# A nanobody against the ChsH2 OB-fold domain, edit by edit

What do you place opposite an arginine that sits on a strand, next to a tyrosine on one side and near a proline? That arginine is the most distinctive feature of this site, a positive charge in a patch that otherwise offers glutamates, a cysteine-containing loop and some flat, greasy surface. The target is the ChsH2 C-terminal OB-fold domain-containing protein from an unclassified Variovorax.

Target sequence: MTPHSSYTPEFLRFVAARSLRYACCSVCGRVLSFAQRLCSQHPRAALEWLPASGKARLHSFAVYRIAYGPALTPPYAVAVVELEEGPRLTSALTGPDSLHPRIGSALTARFEPSGRLVFSAGSDAAMLNPPSHSD

The binder is a nanobody, numbered simply by position along its chain.

Starting design: QVQLVESGGGLVQPGGRLRLSCAASGFTSSIRSMQWYRQSPGTERELVAAISSGDGNTDYGDSVKGRFTISRDNAKTTVYLEMNSLKPEDTATYYCSAIDKYGRYWGRGTQVTVSS

Backbone model:
């Protein structure tokens, strides 16, 4: 199975640069989902992409026990996580007990050396925006 | 009622430094992020720096990277902007902004003038 991305190109470009960000309306500040391309109240307003804290909670998950492509070796867990800032996204769970996670548990975002965005229980120093964070 | 109050602006020579402060009060929900913007006459406001509600995930405008540093106090009610190696191009009104679940709030701004 090839992941289908309905996320905006801007979000995907930030992730490719190892930067986890969320969008808000430049006029009203409302936070958008990662699939929204514009604010419903201000459809002509620019979106501003702000750094996310990396904190999230587990909303739902599925464990895949069959290979759906060459990218992932079963078994692995794919989760919908809800960022502290509100929007939800689909990402891999990693770390201890990642195949038996608890709904509602606290998660922290990390970028693996490969550039893959993942979530895990526990808290190491978050390296969410290494190029932008290094100033 | 929500208030954001900036302070620390002023006149400084090129190469100088300033520290801006923004005190937040009256919020009834958690502040998701705080930012500094600036605006010169005849231009749009531009983002200078942003800091998340977490432990210091930050971002900066390209023209200020390496010269400016955003930070928050332990109570997370005050955000700062340390401005080093100031240039005439940094002359602007600097605005504090905060975002919570209800929307975005702005301060009145503080003037920074860098004169040659």
């Amino acid at each position: 199975m090839t992941p289908h991305s309905s996320y905006t190109p801007e979000f995907l470009r930030f992730v490719a640069a190892r930067s986890l960000r969320y969008a808000c309306c430049s006029v009203c500040g409302r936070v958008l989902s990662f699939a929204q391309r514009l604010c419903s109240q201000h459809p002509r307003a620019a979106l501003e992409w702000l750094p996310a804290s990396g904190k999230a909670r587990l909303h739902s998950f599925a464990v895949y026990r069959i290979a759906y492509g060459p990218a992932l070796t079963p078994p692995y867990a794919v989760a919908v996580v809800e960022l502290e800032e509100g929007p939800r996204l689909t990402s891999a769970l990693t770390g201890p007990d990642s195949l038996h996670p608890r709904i509602g548990s606290a998660l922290t975002a990390r970028f693996e050396p490969s550039g893959r965005l993942v979530f895990s229980a526990g808290s190491d120093a978050a390296m969410l925006n290494p190029p932008s964070h290094s100033d | 009622q929500v208030q954001l109050v900036e302070s620390g602006g002023g006149l400084v020579q090129p190469g100088g430094r300033l520290r801006l402060s923004c005190a937040a009060s009256g919020f009834t929900s958690s502040i998701r992020s705080m930012q500094w913007y600036r605006q010169s006459p005849g231009t749009e406001r531009e983002l200078v720096a942003a800091i998340s509600s977490g432990d210091g995930n930050t971002d900066y405008g390209d023209s200020v990277k390496g010269r400016f540093t955003i930070s928050r106090d332990n109570a997370k009610t005050t955000v700062y902007l340390e401005m080093n190696s100031l240039k005439p191009e940094d002359t602007a009104t600097y605005y504090c902004s905060a975002i919570d679940k209800y929307g975005r709030y702005w301060g009145r701004g503080t003037q920074v003038t860098v004169s040659s």

The arginine is target R21. Binder D59, in CDR2, forms a salt bridge with it and also packs against target P51. In CDR3, binder R104 pairs with target E48, while in CDR1 binder S33 hydrogen-bonds to target Y22. Each round edits the baseline, meaning the best design so far. The structures are computed, and every verdict is a prediction model's reading of the interface, not a laboratory measurement.

## 1. S53Y + T58D + G103D + R104S

Problem: What happens when two loops change at once? In the baseline, S53 hydrogen-bonds to target E84, T58 grazes P51 and S132, and G103 grazes C28 and G29. R104 has its salt bridge to E48 and a backbone-to-backbone hydrogen bond with C28.

Solution: The variant is predicted to bind worse, so the baseline stays. The model gives no reliable placement for the new side chains. Losing the positive charge opposite E48 may contribute, but four edits together cannot be untangled.

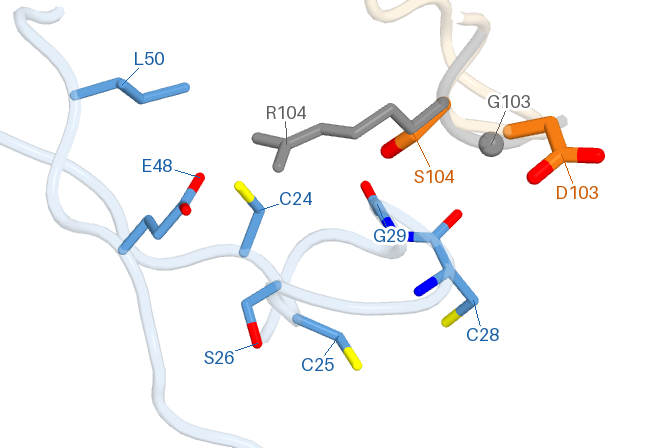
R104S and G103D near target C28, G29 and E48, with the old side chains gray, the new ones orange and the target's residues blue. The close-ups each come from a single predicted structure, whose polar contacts are dashed; the text follows the consensus of the predictions, so the two can differ.

## 2. R104A

Problem: How much depends on R104 alone? This edit trims it to a methyl group, leaving the other contacts of CDR3 to work without its charge.

Solution: Predicted affinity falls, and the baseline is kept. No trustworthy pose comes with the result, but the likely reason is simple: alanine has no charge to offer E48.

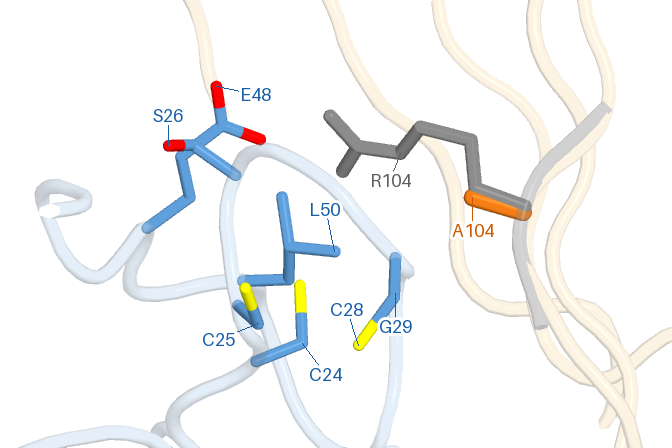
R104A near target C28, G29, E48 and L50.

## 3. R32P + G54Y + G56L + D59R

Problem: Can CDR1 and CDR2 be rebuilt together? R32 packs against target E85, G54 lightly touches S53, and G56 has no steady contact. D59 holds R21 and packs on P51.

Solution: By the score the variant is inferior, and the baseline does not move. The new contacts are uncertain. An arginine at 59 would be expected to repel R21, though the blame cannot be assigned among four edits.

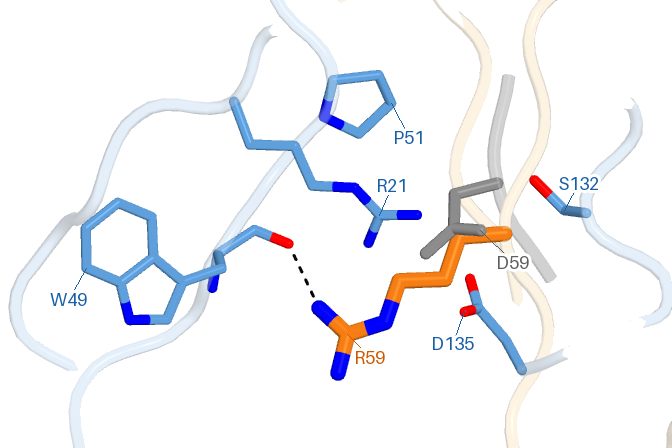
D59R near target R21, P51 and S132.

## 4. D59N

Problem: Does position 59 need its charge, or only its shape? Asparagine is nearly the same size as aspartate and still polar, but neutral.

Solution: This one is predicted to bind worse, and D59 remains in the baseline. The pose is not dependable. Since size barely changes, the lost negative charge opposite R21 is the likeliest cause.

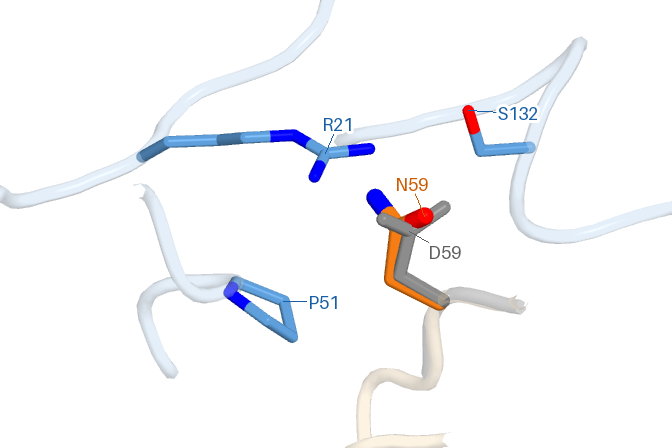
D59N near target R21, P51 and S132.

## 5. D59W

Problem: Could a large aromatic ring at 59 make up for the salt bridge by covering more of P51 and the stem of R21?

Solution: Again predicted affinity falls, and the baseline holds. Where the ring goes is unclear from the model. Tryptophan brings bulk and surface but no negative charge, which fits the result of the neutral asparagine.

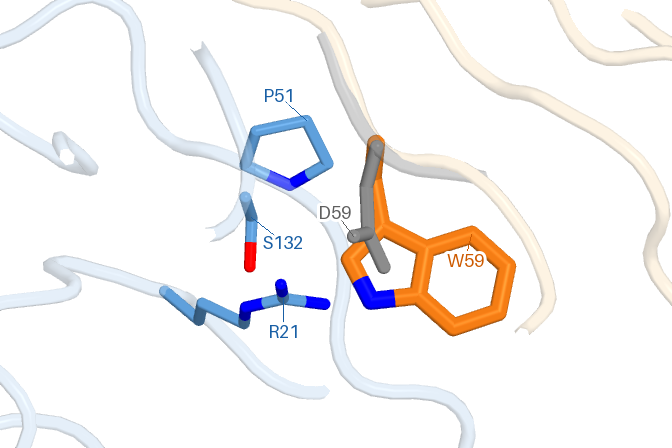
D59W near target R21, P51 and S132.

## 6. S52T

Problem: Is there room for one more methyl group in CDR2? S52 packs against target S53, and threonine keeps the hydroxyl while adding a little bulk.

Solution: The variant scores as inferior, so S52 is retained. No firm pose shows why. As the hydroxyl is kept, the added bulk is the natural suspect.

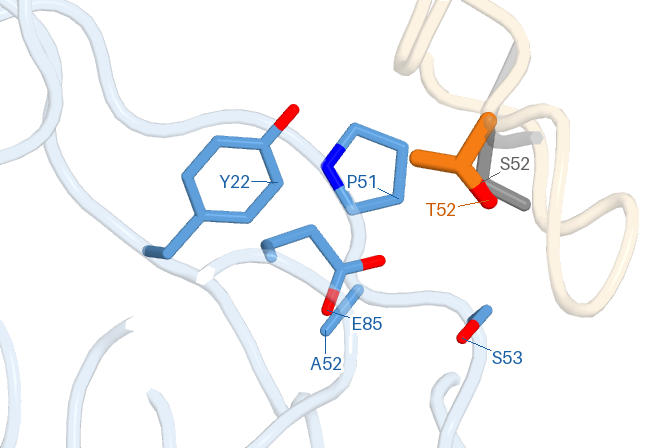
S52T near target Y22, A52, S53 and E85.

## 7. D55V + I99H + K101R + R104K

Problem: What if CDR3 is retuned while keeping its positive charges? I99 packs on target C24, and R104 has its two bonds, to E48 and C28. D55 and K101 have no steady contact.

Solution: The variant is predicted to bind better and becomes the baseline. H99 now packs on Y22, C24 and G29 and hydrogen-bonds to the backbone of G29. K104 keeps the salt bridge to E48, without the backbone bond to C28. V55 only grazes A125, and R101 finds no steady partner. Histidine's polar ring may suit this spot better than isoleucine, but the gain belongs to the group.

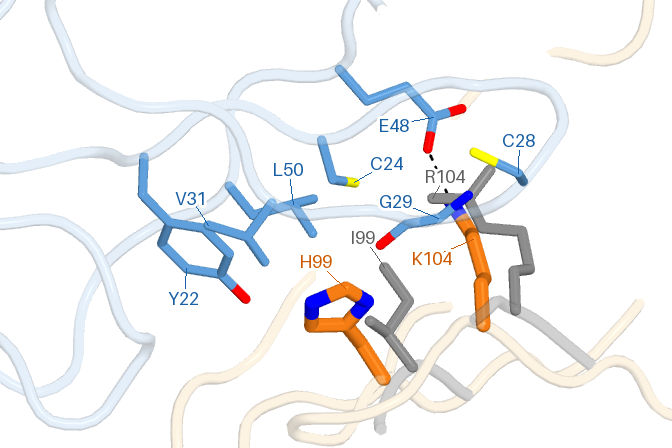
R104K and I99H near target Y22, C24, G29 and E48.

## 8. G54S

Problem: Can the bare glycine at 54 carry a small polar side chain? In the baseline it makes only slight contact with target K55.

Solution: Predicted affinity drops, and G54 stays. S54 brushes S53 as well as K55, yet the whole pose shifts. Even a small side chain may be unwelcome here, though the contacts alone do not settle it.

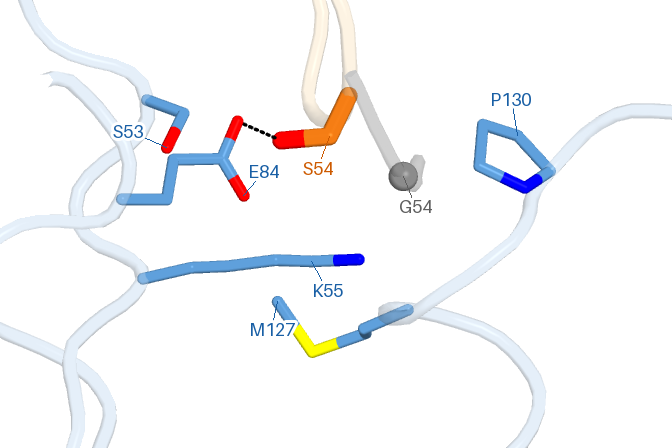
G54S near target S53, K55 and E84.

## 9. S33A + N57T + H99Q + R101D

Problem: What do four polar positions contribute together? S33 bonds to Y22, N57 hydrogen-bonds to the backbone of A52, and H99 packs on Y22, C24 and G29 while bonding to the backbone of G29. R101 has no steady contact.

Solution: By the score this is far inferior, and all four residues are restored. The model does not settle on a pose. Several hydrogen-bonding groups are removed or altered at once, which could explain the size of the drop but not which edit matters most.

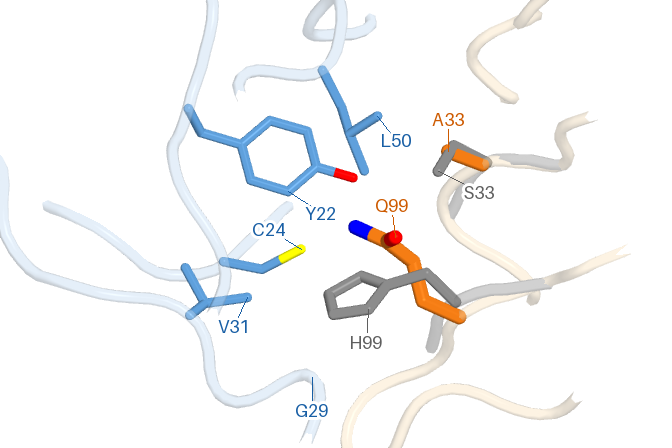
H99Q and S33A near target Y22, C24, G29 and L50.

## 10. D59F

Problem: Would phenylalanine, an aromatic smaller than tryptophan, fare differently beside R21 and P51?

Solution: It is predicted to bind far worse, leaving D59 in place. The new contacts cannot be read with confidence. Like the other replacements at 59, it lacks the negative charge that answers R21.

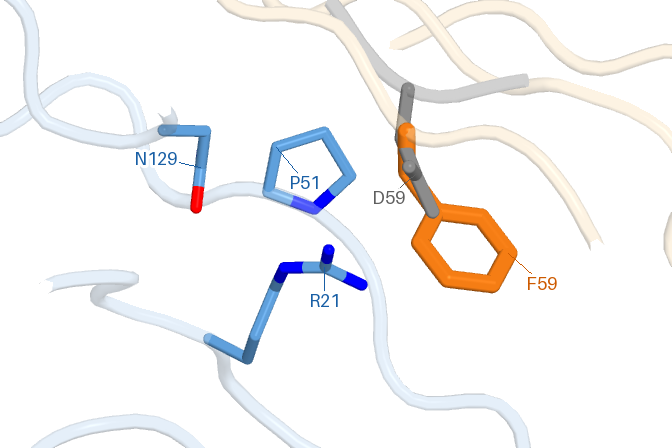
D59F near target R21, P51 and N129.

## 11. S33R

Problem: Can a long, charged side chain replace the small serine that hydrogen-bonds to Y22?

Solution: Predicted affinity falls steeply, and S33 is kept. There is no dependable pose. Arginine is much larger than serine, so crowding beside Y22 is a reasonable inference.

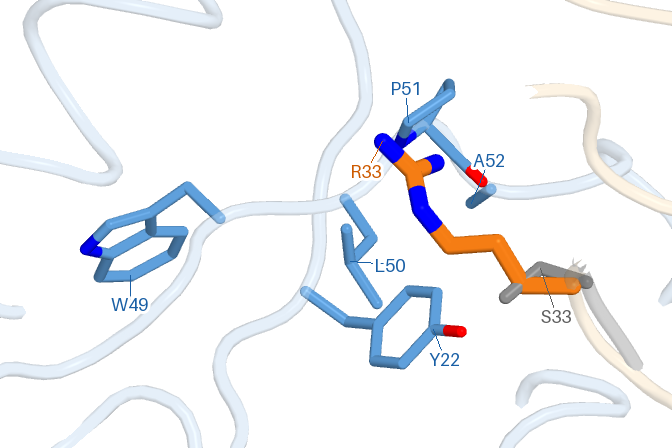
S33R near target Y22, L50, P51 and A52.

## 12. G103R

Problem: G103 only just touches target C28. What does a long, positively charged side chain do at this point in CDR3?

Solution: The variant is far superior by the score and is the new baseline. R103 itself merely grazes C28 and G29. The clearer changes are in its neighbors: H99 hydrogen-bonds to Y22 while losing its packing on G29, and R101 gains a salt bridge with E82 and a backbone-to-backbone bond with V31. The edit may help by resettling the loop, since its direct contacts are slim.

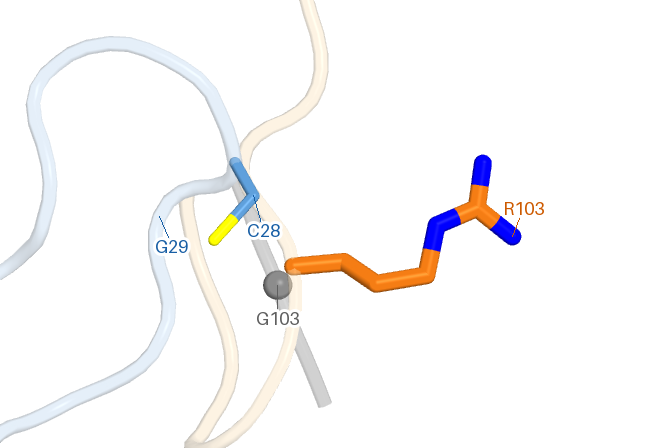
G103R near target C28 and G29.

## 13. T58N

Problem: T58 lightly touches target P51 and N129. Is asparagine an even exchange?

Solution: It is predicted to bind worse, so T58 remains. N58 touches only N129, and the neighboring D59 loses its packing on R21. That disturbance next door is the probable cost.

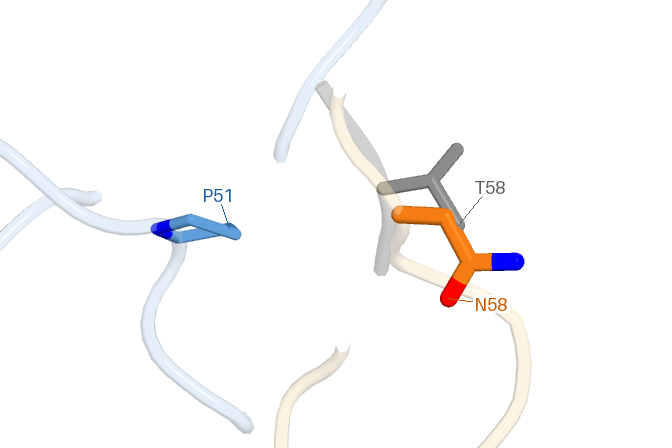
T58N near target P51.

## 14. Y102E

Problem: Y102 skims target C28, G29 and R30. Is a negative charge near R30 worth more than an aromatic ring?

Solution: Predicted affinity is about unchanged, and the baseline keeps Y102. E102 does form a salt bridge with R30, as opposite charges should, but the score barely registers it. Losing the ring's light contacts may offset the gain.

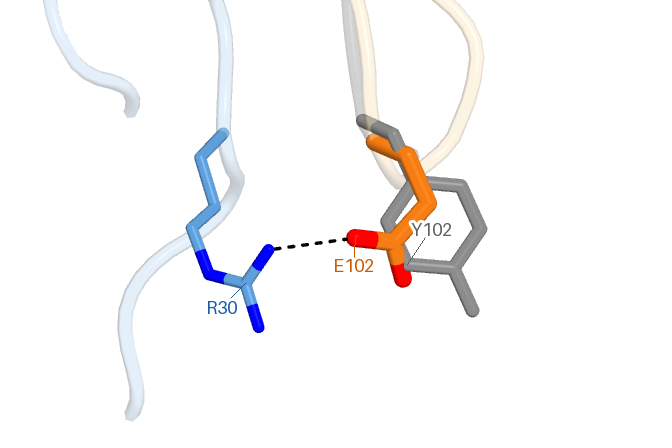
Y102E near target R30.

## 15. S53G

Problem: S53 hydrogen-bonds to target E84. What if the side chain is removed altogether?

Solution: The variant is predicted to bind better, and G53 enters the baseline. It only brushes S53 and E84 of the target, and the hydrogen bond is gone. The lost contact does not explain a gain; relief from crowding is possible, but unproven.

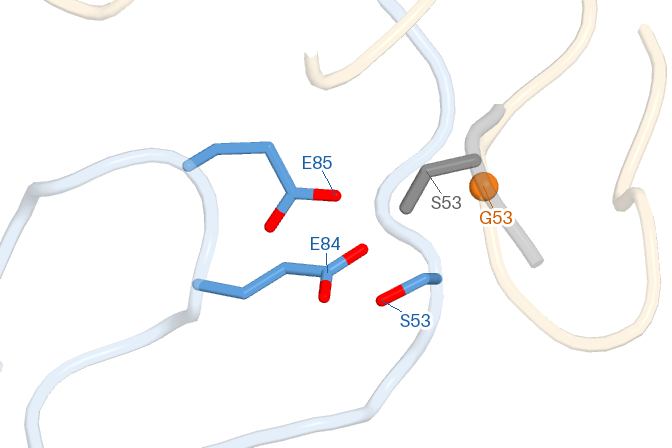
S53G near target S53, E84 and E85.

## 16. G54N

Problem: Does a longer polar side chain do any better at 54, where glycine lightly touches target S53 and K55?

Solution: By the score it is far inferior, and G54 stays. N54 grazes only K55. As with serine here, added bulk seems poorly tolerated.

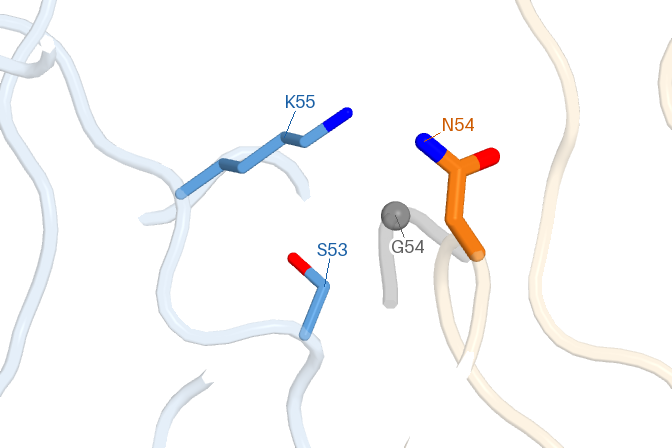
G54N near target S53 and K55.

## 17. G53T + N57T + Y102D + R103K

Problem: Can both loops take modest substitutions together? G53 brushes S53 and E84, while N57 bonds to the backbone of A52 and packs on L128. Y102 and R103 each skim C28, G29 and R30.

Solution: Predicted affinity falls sharply, and the baseline is unchanged. No clear pose emerges. Losing asparagine's amide at 57 may hurt, but the four edits cannot be separated.

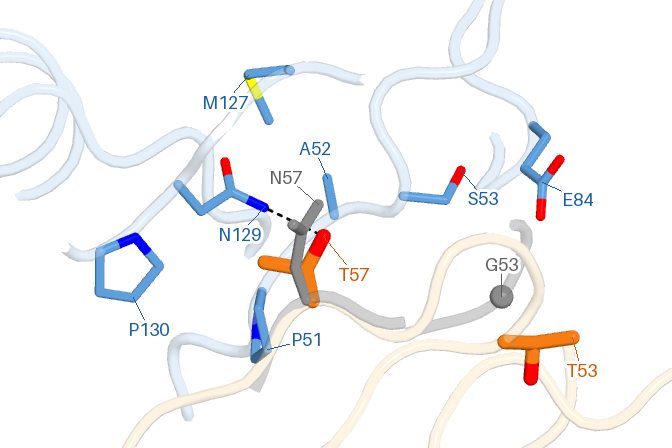
N57T and G53T near target A52, S53, E84 and N129.

## The resulting design

The best design overall is the baseline from round 15, carrying S53G, D55V, I99H, K101R, G103R and R104K. It is predicted to bind far better than the start, though its modelled interface is only moderately certain.

Final design: QVQLVESGGGLVQPGGRLRLSCAASGFTSSIRSMQWYRQSPGTERELVAAISGGVGNTDYGDSVKGRFTISRDNAKTTVYLEMNSLKPEDTATYYCSAHDRYRKYWGRGTQVTVSS

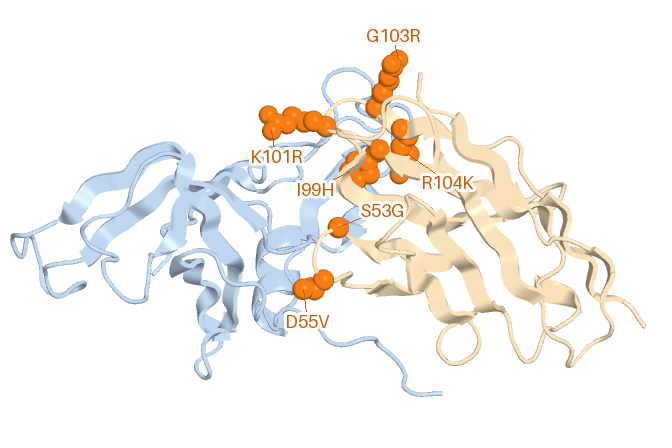
The whole final complex, with the target pale blue, the binder pale orange and the side chains that differ from the start as orange spheres.

## What this target wants from a binder

The predictions favor matching charges first. Opposite R21, position 59 should be aspartate: asparagine, tryptophan and phenylalanine each score worse alone, and arginine fails in a group. Opposite E48, position 104 should be positive. Alanine alone is worse, while lysine sits within a successful group and keeps the salt bridge. R101 reaches E82 in the final model, a pairing worth preserving.

Near Y22, the predictions favor a small hydroxyl at 33 and, more tentatively, histidine at 99, which was only changed alongside other residues. Asparagine at 57 bonds to the backbone of A52 and packs on L128; threonine there appears only in failing groups, so its own cost is unknown. Arginine at 103 is strongly favored over glycine, though its few contacts do not fully say why.

In CDR2, the predictions favor keeping things small: serine at 52, and glycine at 53 and 54. Avoid bulk there, avoid a large charged residue at 33, and avoid giving up the negative charge at 59 for an aromatic ring. At 102, tyrosine and glutamate score alike, so a new salt bridge is no guarantee of a gain.